# Mutating an antibody Fv against a CBM20 domain-containing protein

The target is a CBM20 domain-containing protein from Gammaproteobacteria.

Target sequence: MPASGRRAGSVVTVIVAKYDVGFGNSLYIRGEGAGLSWDTSVLMKNVENDVWVWTTNEMTEGMVSFKFLINDSTEHWSSGDNLSASAGETTTVSPSF

Starting Fv, numbered sequentially along each chain: VH: QVQLVQSGGGVVQPGRSLKLSCLASGYDFGITVTNWVKQRPGRGLEWIGRILQVLDTIHYNQDFKDRFTISRDKSKNTLYLQMNSLRPEDTAVYYCARSEKGTIADWGQGTLVTVSS VL: DIQMTQSPSTLSASVGDRVTITCKASENIGGYLSWYQQKPGKAPKLLIYGASSLQTGVPSRFSGSGSGTDFTLTISSLQPDDFATYYCGQYYGYPRTFGQGTKVEVK

Structure prediction before any mutation:
């Protein structure tokens, strides 16, 4: 059920992390909802030095709960409580580690 | 496969305006970064600015900010460079180019703009 | 603005030569440096990103090294296809800036 009658495969839900993980490092996301898992990370797409993006078109409603990891290392979780993002929206965060 | 197909160039008189187009295809249009780069004949490369498409935010080189505007049409997967008050020194090849991992990676074929008095 | 200075401006070489081009940044840019090749009438082509990472499809005779302010592009054994102009470009800061170019031409 596309949110606005858009073509199949349109970007629906977007999470943007603003954080420079340092040269040669990568940012990963874990969570619950839209196929995310607290046990298995997804590599985020690096679009600028300090901008990382994850997208899904598998949500029509509800929220995802998430946090970030540097280099898929369980010793390098983002600090603070779990974050959330609503279906169909772009959520931008600036995580700390 | 990433493609950036440019159009809209030509010969114009000084003081006129011109709008260049850059048609993107291959995936990721909504979440990528696209740059505009100027190259005068026999000279090096000069960055004009970029659009961070996921947030629709633009960063300009200050040398161009007052006469050039970057924009896009999401429904057409097209980026634009609006060039106003053109001068002979604006005669150049203009490239649109997609960033990957922060660096400029995929370049369009270039569009020649000639400003003749 | 971060200024990028290449040397030499022009380099004459023969097929089989080892070619070295340098690029100096006016401030520490870490490893945020790319190298580009451009032939007349063509768009630049990315060769190396992150100072030393080879772009997909680029021959292994190209290599990059350096960090901070001093960077080097090396062509281990020059081929006929390698006569071109080379640019370094930094993506550490804004505005993005490029070196003035190094033309590699036949001796």
């Amino acid at each position: 059920m596309p949110a606005s009658g858009r073509r199949a495969g349109s970007v629906v839900t977007v999470i943007v992390a603003k954080y420079d993980v340092g040269f040669g490092n990568s940012l990963y996301i874990r969570g619950e909802g839209a196929g995310l898992s607290w046990d298995t990370s997804v590599l985020m797409k690096n679009v600028e030095n300090d901008v990382w993006v994850w997208t899904t078109n598998e949500m029509t409603e509800g929220m995802v709960s998430f946090k970030f990891l540097i280099n898929d290392s369980t010793e390098h979780w983002s600090s603070g409580d779990n974050l959330s993002a609503s279906a169909g929206e772009t959520t931008t965060v600036s995580p700390s580690f | 496969q990433v493609q950036l197909v440019q159009s809209g160039g030509g010969v114009v008189q000084p003081g006129r305006s011109l709008k260049l187009s850059c048609l993107a295809s291959g995936y990721d249009f909504g979440i990528t970064v696209t740059n505009w780069v100027k190259q005068r004949p026999g000279r090096g490369l000069e960055w004009i600015g970029r659009i961070l498409q996921v947030l629709d935010t633009i960063h300009y080189n200050q040398d161009f900010k007052d006469r050039f505007t970057i924009s896009r049409d999401k429904s057409k997967n097209t980026l634009y460079l609006q060039m106003n008050s053109l001068r002979p020194e604006d005669t150049a090849v203009y490239y649109c180019a997609r960033s990957e991992k922060g660096t400029i990676a995929d370049w369009g074929q270039g569009t020649l703009v000639t400003v003749s008095s | 603005d971060i200024q990028m200075t290449q040397s030499p401006s022009t380099l004459s070489a023969s097929v089989g030569d080892r070619v070295t081009i340098t690029c100096k940044a006016s401030e520490n840019i870490g490893g945020y440096l790319s190298w580009y090749q451009q032939k007349p009438g063509k768009a630049p082509k990315l060769l190396i990103y992150g100072a030393s990472s080879l772009q997909t499809g680029v021959p292994s005779r190209f290599s990059g090294s350096g960090s901070g302010t001093d960077f080097t592009l090396t062509i281990s054994s020059l081929q006929p296809d390698d006569f071109a102009t080379y640019y370094c470009g930094q993506y550490y800061g804004y505005p993005r800036t490029f070196g003035q170019g190094t033309k590699v031409e036949v001796k």

All structures and binding effects described here are computed, and none is measured.

## Light-chain Gly30Ser

Does light-chain Gly30Ser enhance affinity over the starting design? Yes, predicted affinity is enhanced. Gly30, in CDR-L1, has no stable target contact, while serine just reaches target Phe23. That modest touch may help, as may a less flexible loop. This variant becomes the template, the best design so far and the basis for further mutations.

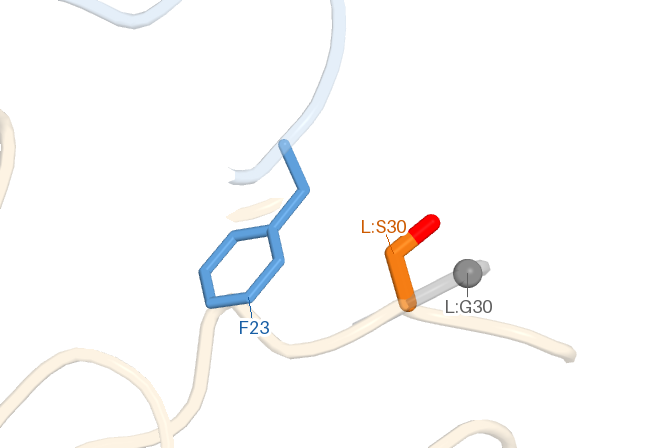
Light-chain Gly30Ser beside target Phe23, with the old residue gray, the new one orange and the target blue. These views use one predicted model apiece and draw its polar contacts as dashes; some don't hold up in repeat predictions, and the text doesn't count them.

## Heavy-chain Leu55Trp with light-chain Tyr91Glu and Tyr94Thr

Should this combination be a priority to make? No, predicted binding falls sharply. In the template, heavy-chain Leu55 skims target Val16, Lys18, Thr90 and Thr92. Light-chain Tyr91 has a backbone hydrogen bond to target Asn49, and light-chain Tyr94 hydrogen-bonds to target Glu48. The variant cannot be placed reliably on the target, so its contacts offer no explanation. The template stays.

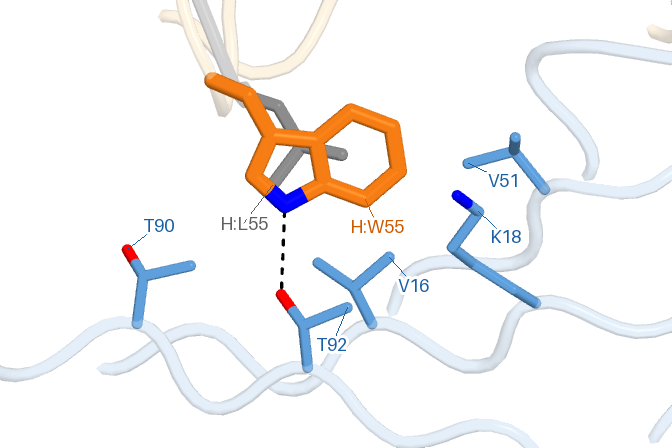
Heavy-chain Leu55Trp with target Val16, Lys18, Val51, Thr90 and Thr92.

## Heavy-chain Val33Tyr, Val54His and Ser99Arg

Are these mutations tolerated without loss of affinity? No, much of the predicted affinity is lost, and they are dropped. Heavy-chain Val33 rests against target Val47 and Glu48, heavy-chain Val54 meets target Val16, and heavy-chain Ser99 grazes target Val47. Larger, more polar replacements may crowd these valines, though the variant has no dependable modelled arrangement to confirm it.

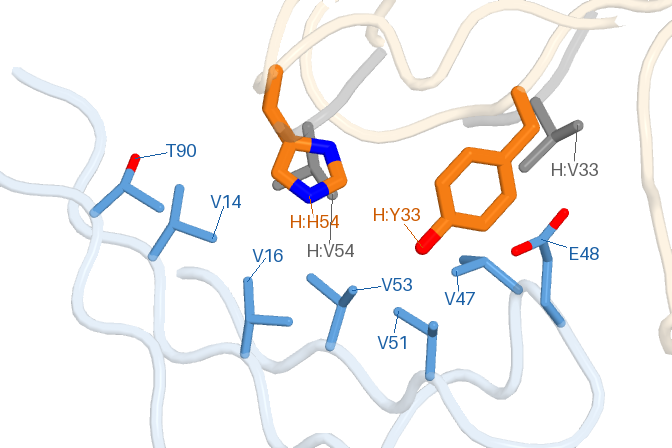
Heavy-chain Val33Tyr and Val54His, overlaid on the template's pose, near target Val16, Val47 and Glu48.

## Light-chain Tyr94Phe

If built, would light-chain Tyr94Phe beat the template at binding? Most likely yes, according to the prediction. Removing the hydroxyl from this CDR-L3 residue ends its hydrogen bond to target Glu48, which the ring now only brushes. The bond appears dispensable, although the contacts do not explain the gain. Phe94 joins the template.

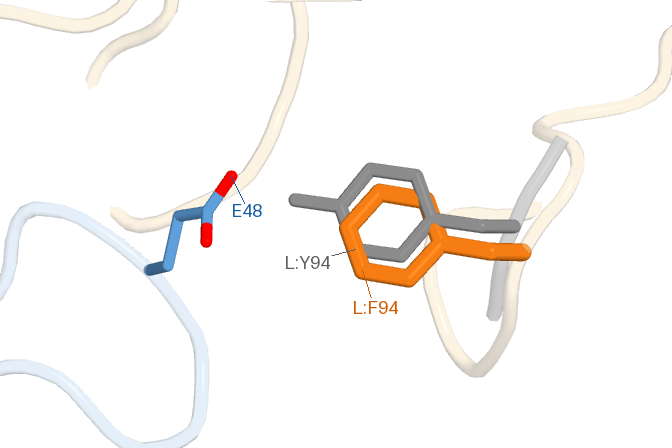
Light-chain Tyr94Phe beside target Glu48.

## Heavy-chain Lys101Gly with light-chain Ser52Thr and Tyr92Lys

Does this variant show higher affinity than the template? Yes, its computed affinity is higher. Heavy-chain Gly101 keeps lysine's backbone-to-backbone hydrogen bond with target Asn46, and light-chain Lys92 keeps tyrosine's backbone bond to target Asn49. Light-chain position 52 makes no lasting contact either way.

Elsewhere, light-chain Ser30 settles against target Phe23 and light-chain Arg96 gains a hydrogen bond to target Asn49. Packing is lost between heavy-chain Val33 and target Val47, and between light-chain Tyr32 and target Asn49. No mutation can be credited alone, and all three are carried forward.

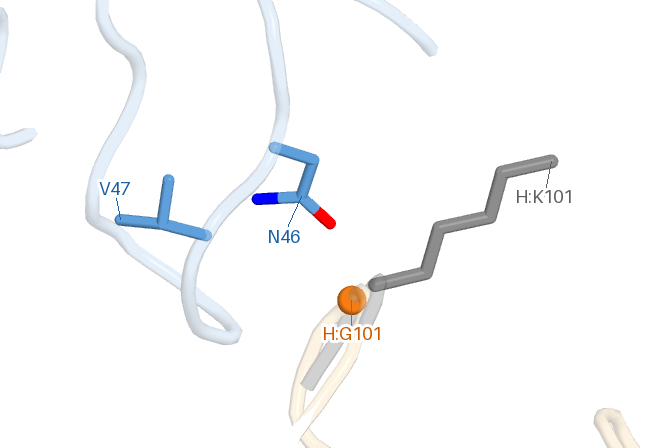
Heavy-chain Lys101Gly with target Asn46 and Val47.

## Heavy-chain Arg50Asp and Gly101Thr with light-chain Ser30Asp

Does this set deserve priority? No, binding is predicted to fall, so it is set aside. Heavy-chain Arg50 forms a salt bridge with target Glu48, whereas aspartate puts two negative charges together, a plausible penalty. Heavy-chain Thr101 touches target Asn46 but loses the backbone bond. Light-chain Asp30 still meets target Phe23, while light-chain Arg96 loses its bond to target Asn49.

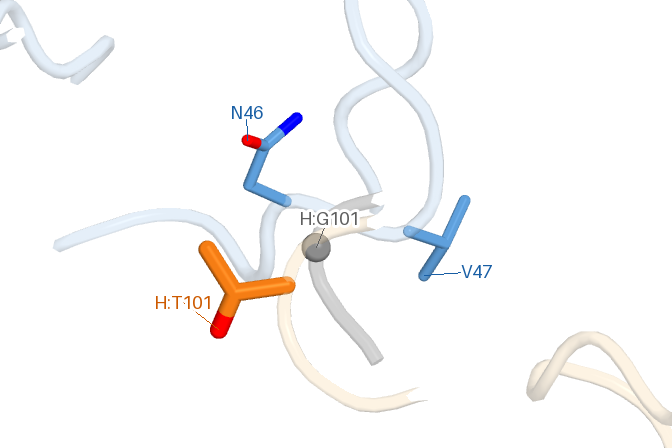
Heavy-chain Gly101Thr with target Asn46 and Val47.

## Heavy-chain Leu55Met and Gly102Pro with light-chain Tyr32Phe

Can the template take these mutations without losing affinity? No, modelled affinity drops, and none is kept. Heavy-chain Met55 extends leucine's contact with target Val16 to Lys18 and Val51, and heavy-chain Pro102 presses on target Glu48 and Asn49, which glycine only grazes.

However, light-chain Phe32 lacks the hydroxyl that bonds to the backbone of target Phe23, and heavy-chain Gly101 loses its bond to target Asn46. The added packing may not repay those hydrogen bonds.

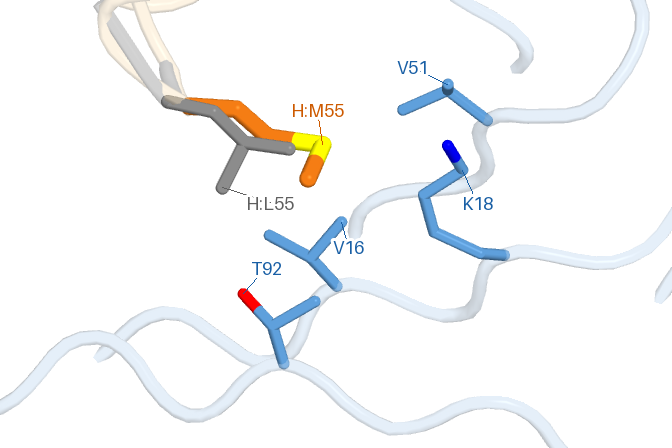
Heavy-chain Leu55Met with target Val16, Lys18, Val51 and Thr92.

## Heavy-chain Thr32Ser, Thr57Glu and Ile58Thr

Would this variant, once made, outbind the template? Most likely, since predicted binding improves. None of the three original residues holds a target contact. Heavy-chain Glu57, in CDR-H2, now forms a salt bridge with target Lys18, while the other two stay out of contact. Heavy-chain Val33 also regains target Val47. The charge pair is the likeliest contributor, but this round does not isolate it. All three enter the template.

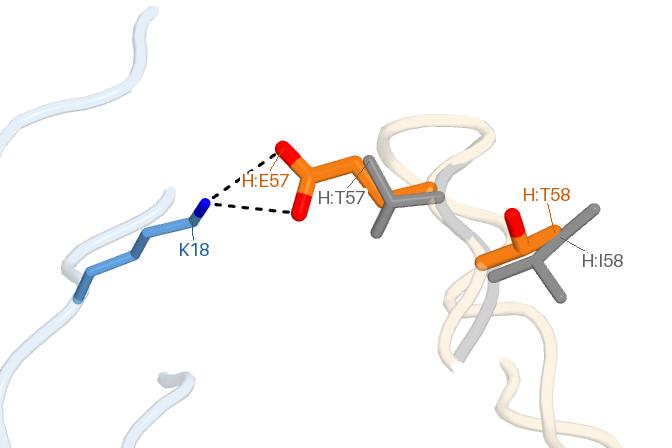
Heavy-chain Thr57Glu and Ile58Thr with target Lys18.

## Light-chain Phe94Leu

Does light-chain Phe94Leu enhance affinity? No, predicted affinity is diminished. Leucine loses the ring's faint contact with target Glu48, although heavy-chain Val33 now packs against that residue and light-chain Tyr32 against target Asn49. The aromatic shape seems to offer something that hydrophobicity alone does not. Phe94 stays.

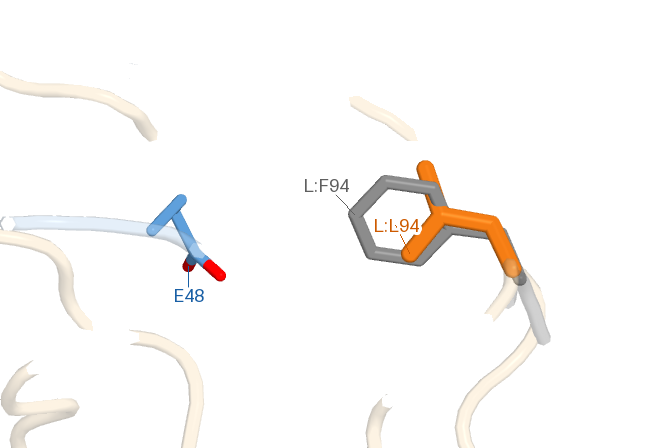
Light-chain Phe94Leu with target Glu48.

## Heavy-chain Arg50His and Gly102Met with light-chain Gly31Leu

Should this trio be favored when choosing binders to make? No, computed binding falls steeply. Heavy-chain His50 touches target Glu48 without arginine's salt bridge. Where the glycines made only glancing contact, heavy-chain Met102 lies against target Asn46, Glu48 and Asn49, and light-chain Leu31 against target Phe23. The bond from heavy-chain Gly101 to target Asn46 disappears, suggesting that bulk displaces CDR-H3. The template is unchanged.

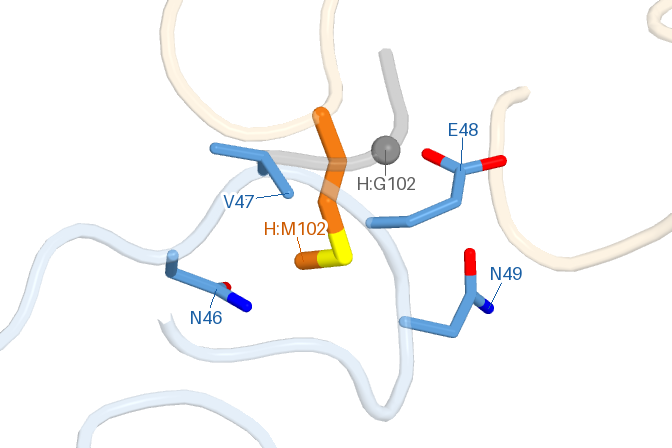
Heavy-chain Gly102Met with target Asn46, Val47, Glu48 and Asn49.

## Heavy-chain Ile31Leu, Leu52Gly and Gly102Tyr

Is affinity preserved with these mutations? No, a large loss is predicted, and they are discarded. In the template, heavy-chain Ile31 contacts target Lys45 and Val53, and heavy-chain Leu52 covers target Val51. Removing that leucine while adding a ring at heavy-chain position 102 could leave both a gap and a clash, but no trustworthy bound structure emerges to check this.

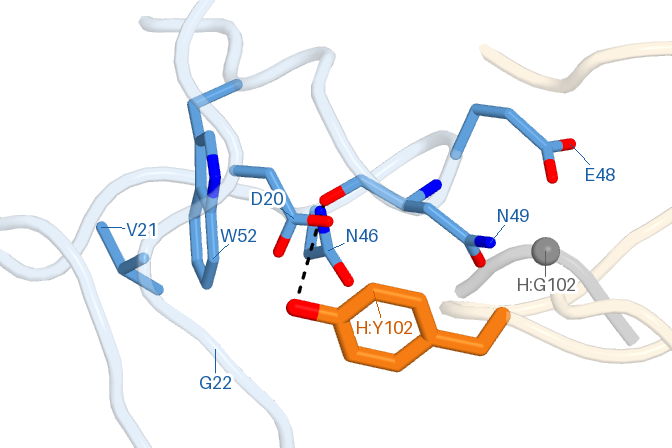
Heavy-chain Gly102Tyr with target residues including Asn46, Glu48, Asn49 and Trp52.

## Light-chain Gly50Arg

Would light-chain Gly50Arg, if built, beat the template? Probably not, as they are predicted to bind about equally. This CDR-L2 glycine scarcely reaches target Phe23, while arginine lies against it. The extra contact brings no evident benefit, so glycine remains.

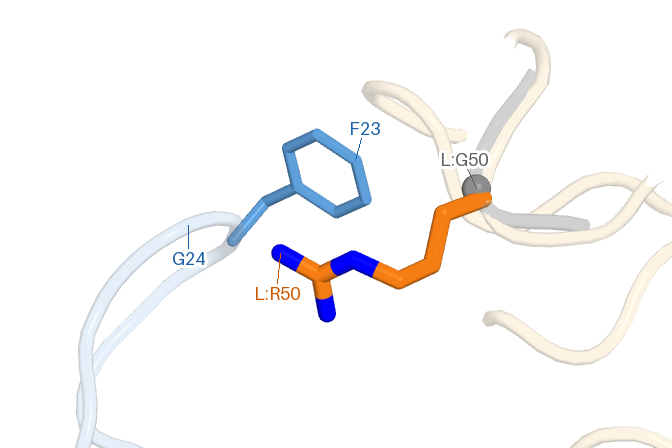
Light-chain Gly50Arg with target Phe23 and Gly24.

## Heavy-chain Arg50Glu, Leu55Phe and Gly101His

Does this combination raise affinity above the template's? No, predicted affinity is greatly diminished. Heavy-chain Glu50 replaces the salt bridge to target Glu48 with probable repulsion, and heavy-chain His101 loses the bond to target Asn46. Heavy-chain Phe55 spreads over target Val16, Lys18, Val51 and Thr92, but heavy-chain Leu52 and Val54 lose their valine contacts, perhaps pushed aside. The template stands.

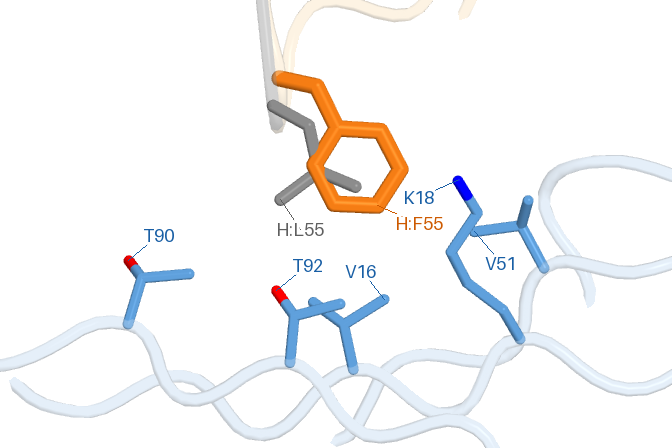
Heavy-chain Leu55Phe with target Val16, Lys18, Val51, Thr90 and Thr92.

## Light-chain Gly50Val, Phe94Gly and Arg96Gln

Is this variant worth prioritizing? No, binding is expected to weaken, so it is passed over. Light-chain Arg96 provides a salt bridge to target Glu48 and a hydrogen bond to target Asn49, and glutamine makes neither. Light-chain Gly94 also gives up the ring's touch on target Glu48. These losses probably outweigh new packing, including light-chain Val50 against target Phe23.

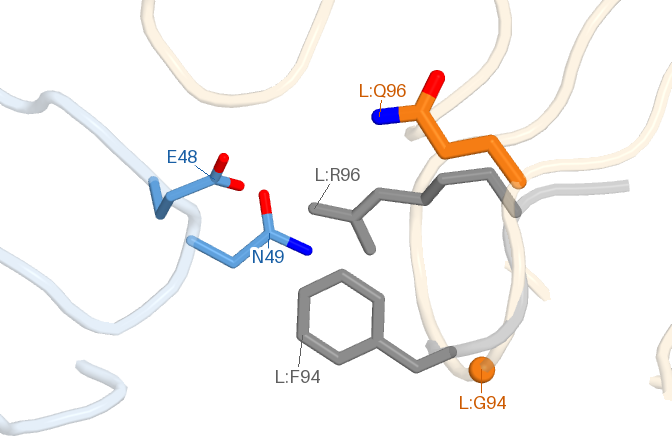
Light-chain Arg96Gln and Phe94Gly with target Glu48 and Asn49.

## Heavy-chain Ile31Val

Is heavy-chain Ile31Val tolerated? Yes, with predicted affinity about unchanged. Isoleucine in CDR-H1 contacts target Lys45 and Val53, whereas the shorter valine keeps only the latter. This suggests that packing against the lysine contributes little. With no gain, the template retains Ile31.

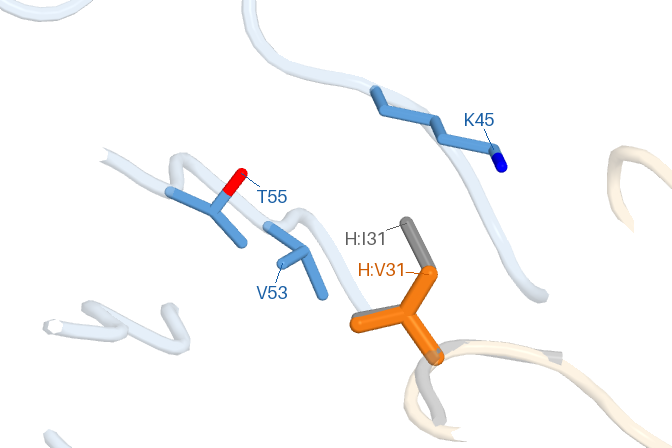
Heavy-chain Ile31Val with target Lys45, Val53 and Thr55.

## Heavy-chain Gly101Ala with light-chain Ser30Arg and Phe94Val

Assuming it were built, would this variant bind better than the template? Probably not, since it is predicted to fall far short. Heavy-chain Ala101 preserves the backbone bond to target Asn46 and adds packing there. Light-chain Arg30 and Val94, however, lose touch with target Phe23 and Glu48 respectively, and heavy-chain Leu52 shifts from target Val51 to Glu48. The causes cannot be separated, and none of the mutations is kept.

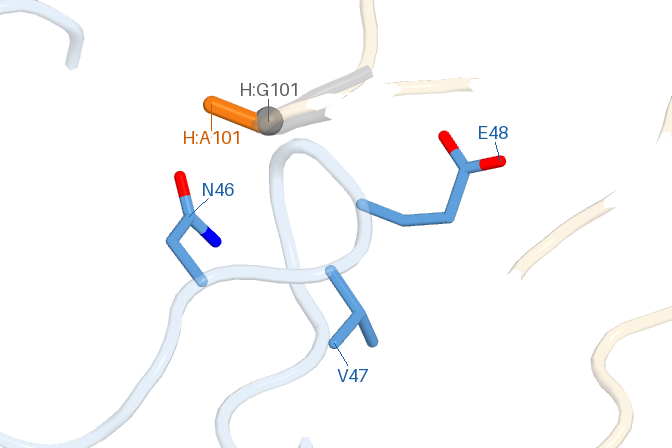
Heavy-chain Gly101Ala with target Asn46, Val47 and Glu48.

## Heavy-chain Leu52Asn and Leu55Asn with light-chain Gly50Asp

Do these mutations enhance affinity? No, modelled affinity is much lower. The two heavy-chain leucines cover target Val51 and Val16. Of their replacements, Asn52 only grazes target Glu48 and Val51, and Asn55 has no persistent contact. Polar amides probably suit this hydrophobic patch poorly. Light-chain Asp50 gains packing against target Phe23, but its own effect is unknown. The template stays.

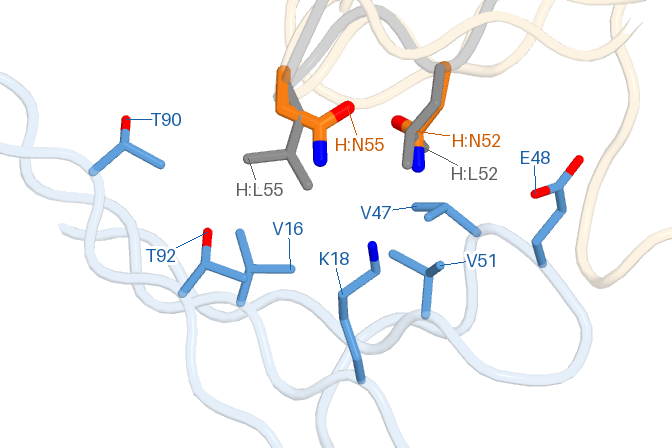
Heavy-chain Leu55Asn and Leu52Asn with target residues including Val16, Glu48 and Val51.

## The resulting design and what the target wants

The best design overall comes from the eighth round and is predicted to bind far better than the start, with a confidently modelled interface. It carries heavy-chain Thr32Ser, Thr57Glu, Ile58Thr and Lys101Gly, and light-chain Gly30Ser, Ser52Thr, Tyr92Lys and Tyr94Phe.

Final sequence: VH: QVQLVQSGGGVVQPGRSLKLSCLASGYDFGISVTNWVKQRPGRGLEWIGRILQVLDETHYNQDFKDRFTISRDKSKNTLYLQMNSLRPEDTAVYYCARSEGGTIADWGQGTLVTVSS VL: DIQMTQSPSTLSASVGDRVTITCKASENISGYLSWYQQKPGKAPKLLIYGATSLQTGVPSRFSGSGSGTDFTLTISSLQPDDFATYYCGQYKGFPRTFGQGTKVEVK

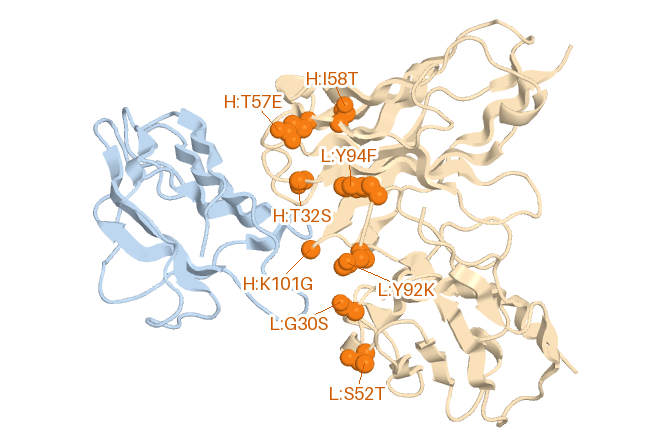
The final complex, with the target pale blue, the binder pale orange and side chains that differ from the start as orange spheres.

The predictions favor complementary charges: arginines at heavy-chain 50 and light-chain 96 for target Glu48, and probably glutamate at heavy-chain 57 for target Lys18. Near target Glu48, phenylalanine is preferred to tyrosine or leucine at light-chain 94.

They also favor aliphatic side chains at heavy-chain 31, 33, 52, 54 and 55 over target Val16, Val47, Val51 and Val53. Light-chain Ser30 and Tyr32 hold target Phe23. Backbone hydrogen bonds link heavy-chain Gly101 to target Asn46, and light-chain Tyr91 and Lys92 to target Asn49.

The changes to avoid are inferred from combined mutations, so they are less certain: acids facing target Glu48, polar replacements over the target's valines, and bulk in place of heavy-chain Gly102. Extra packing that comes with the loss of these salt bridges or backbone bonds is not expected to improve binding.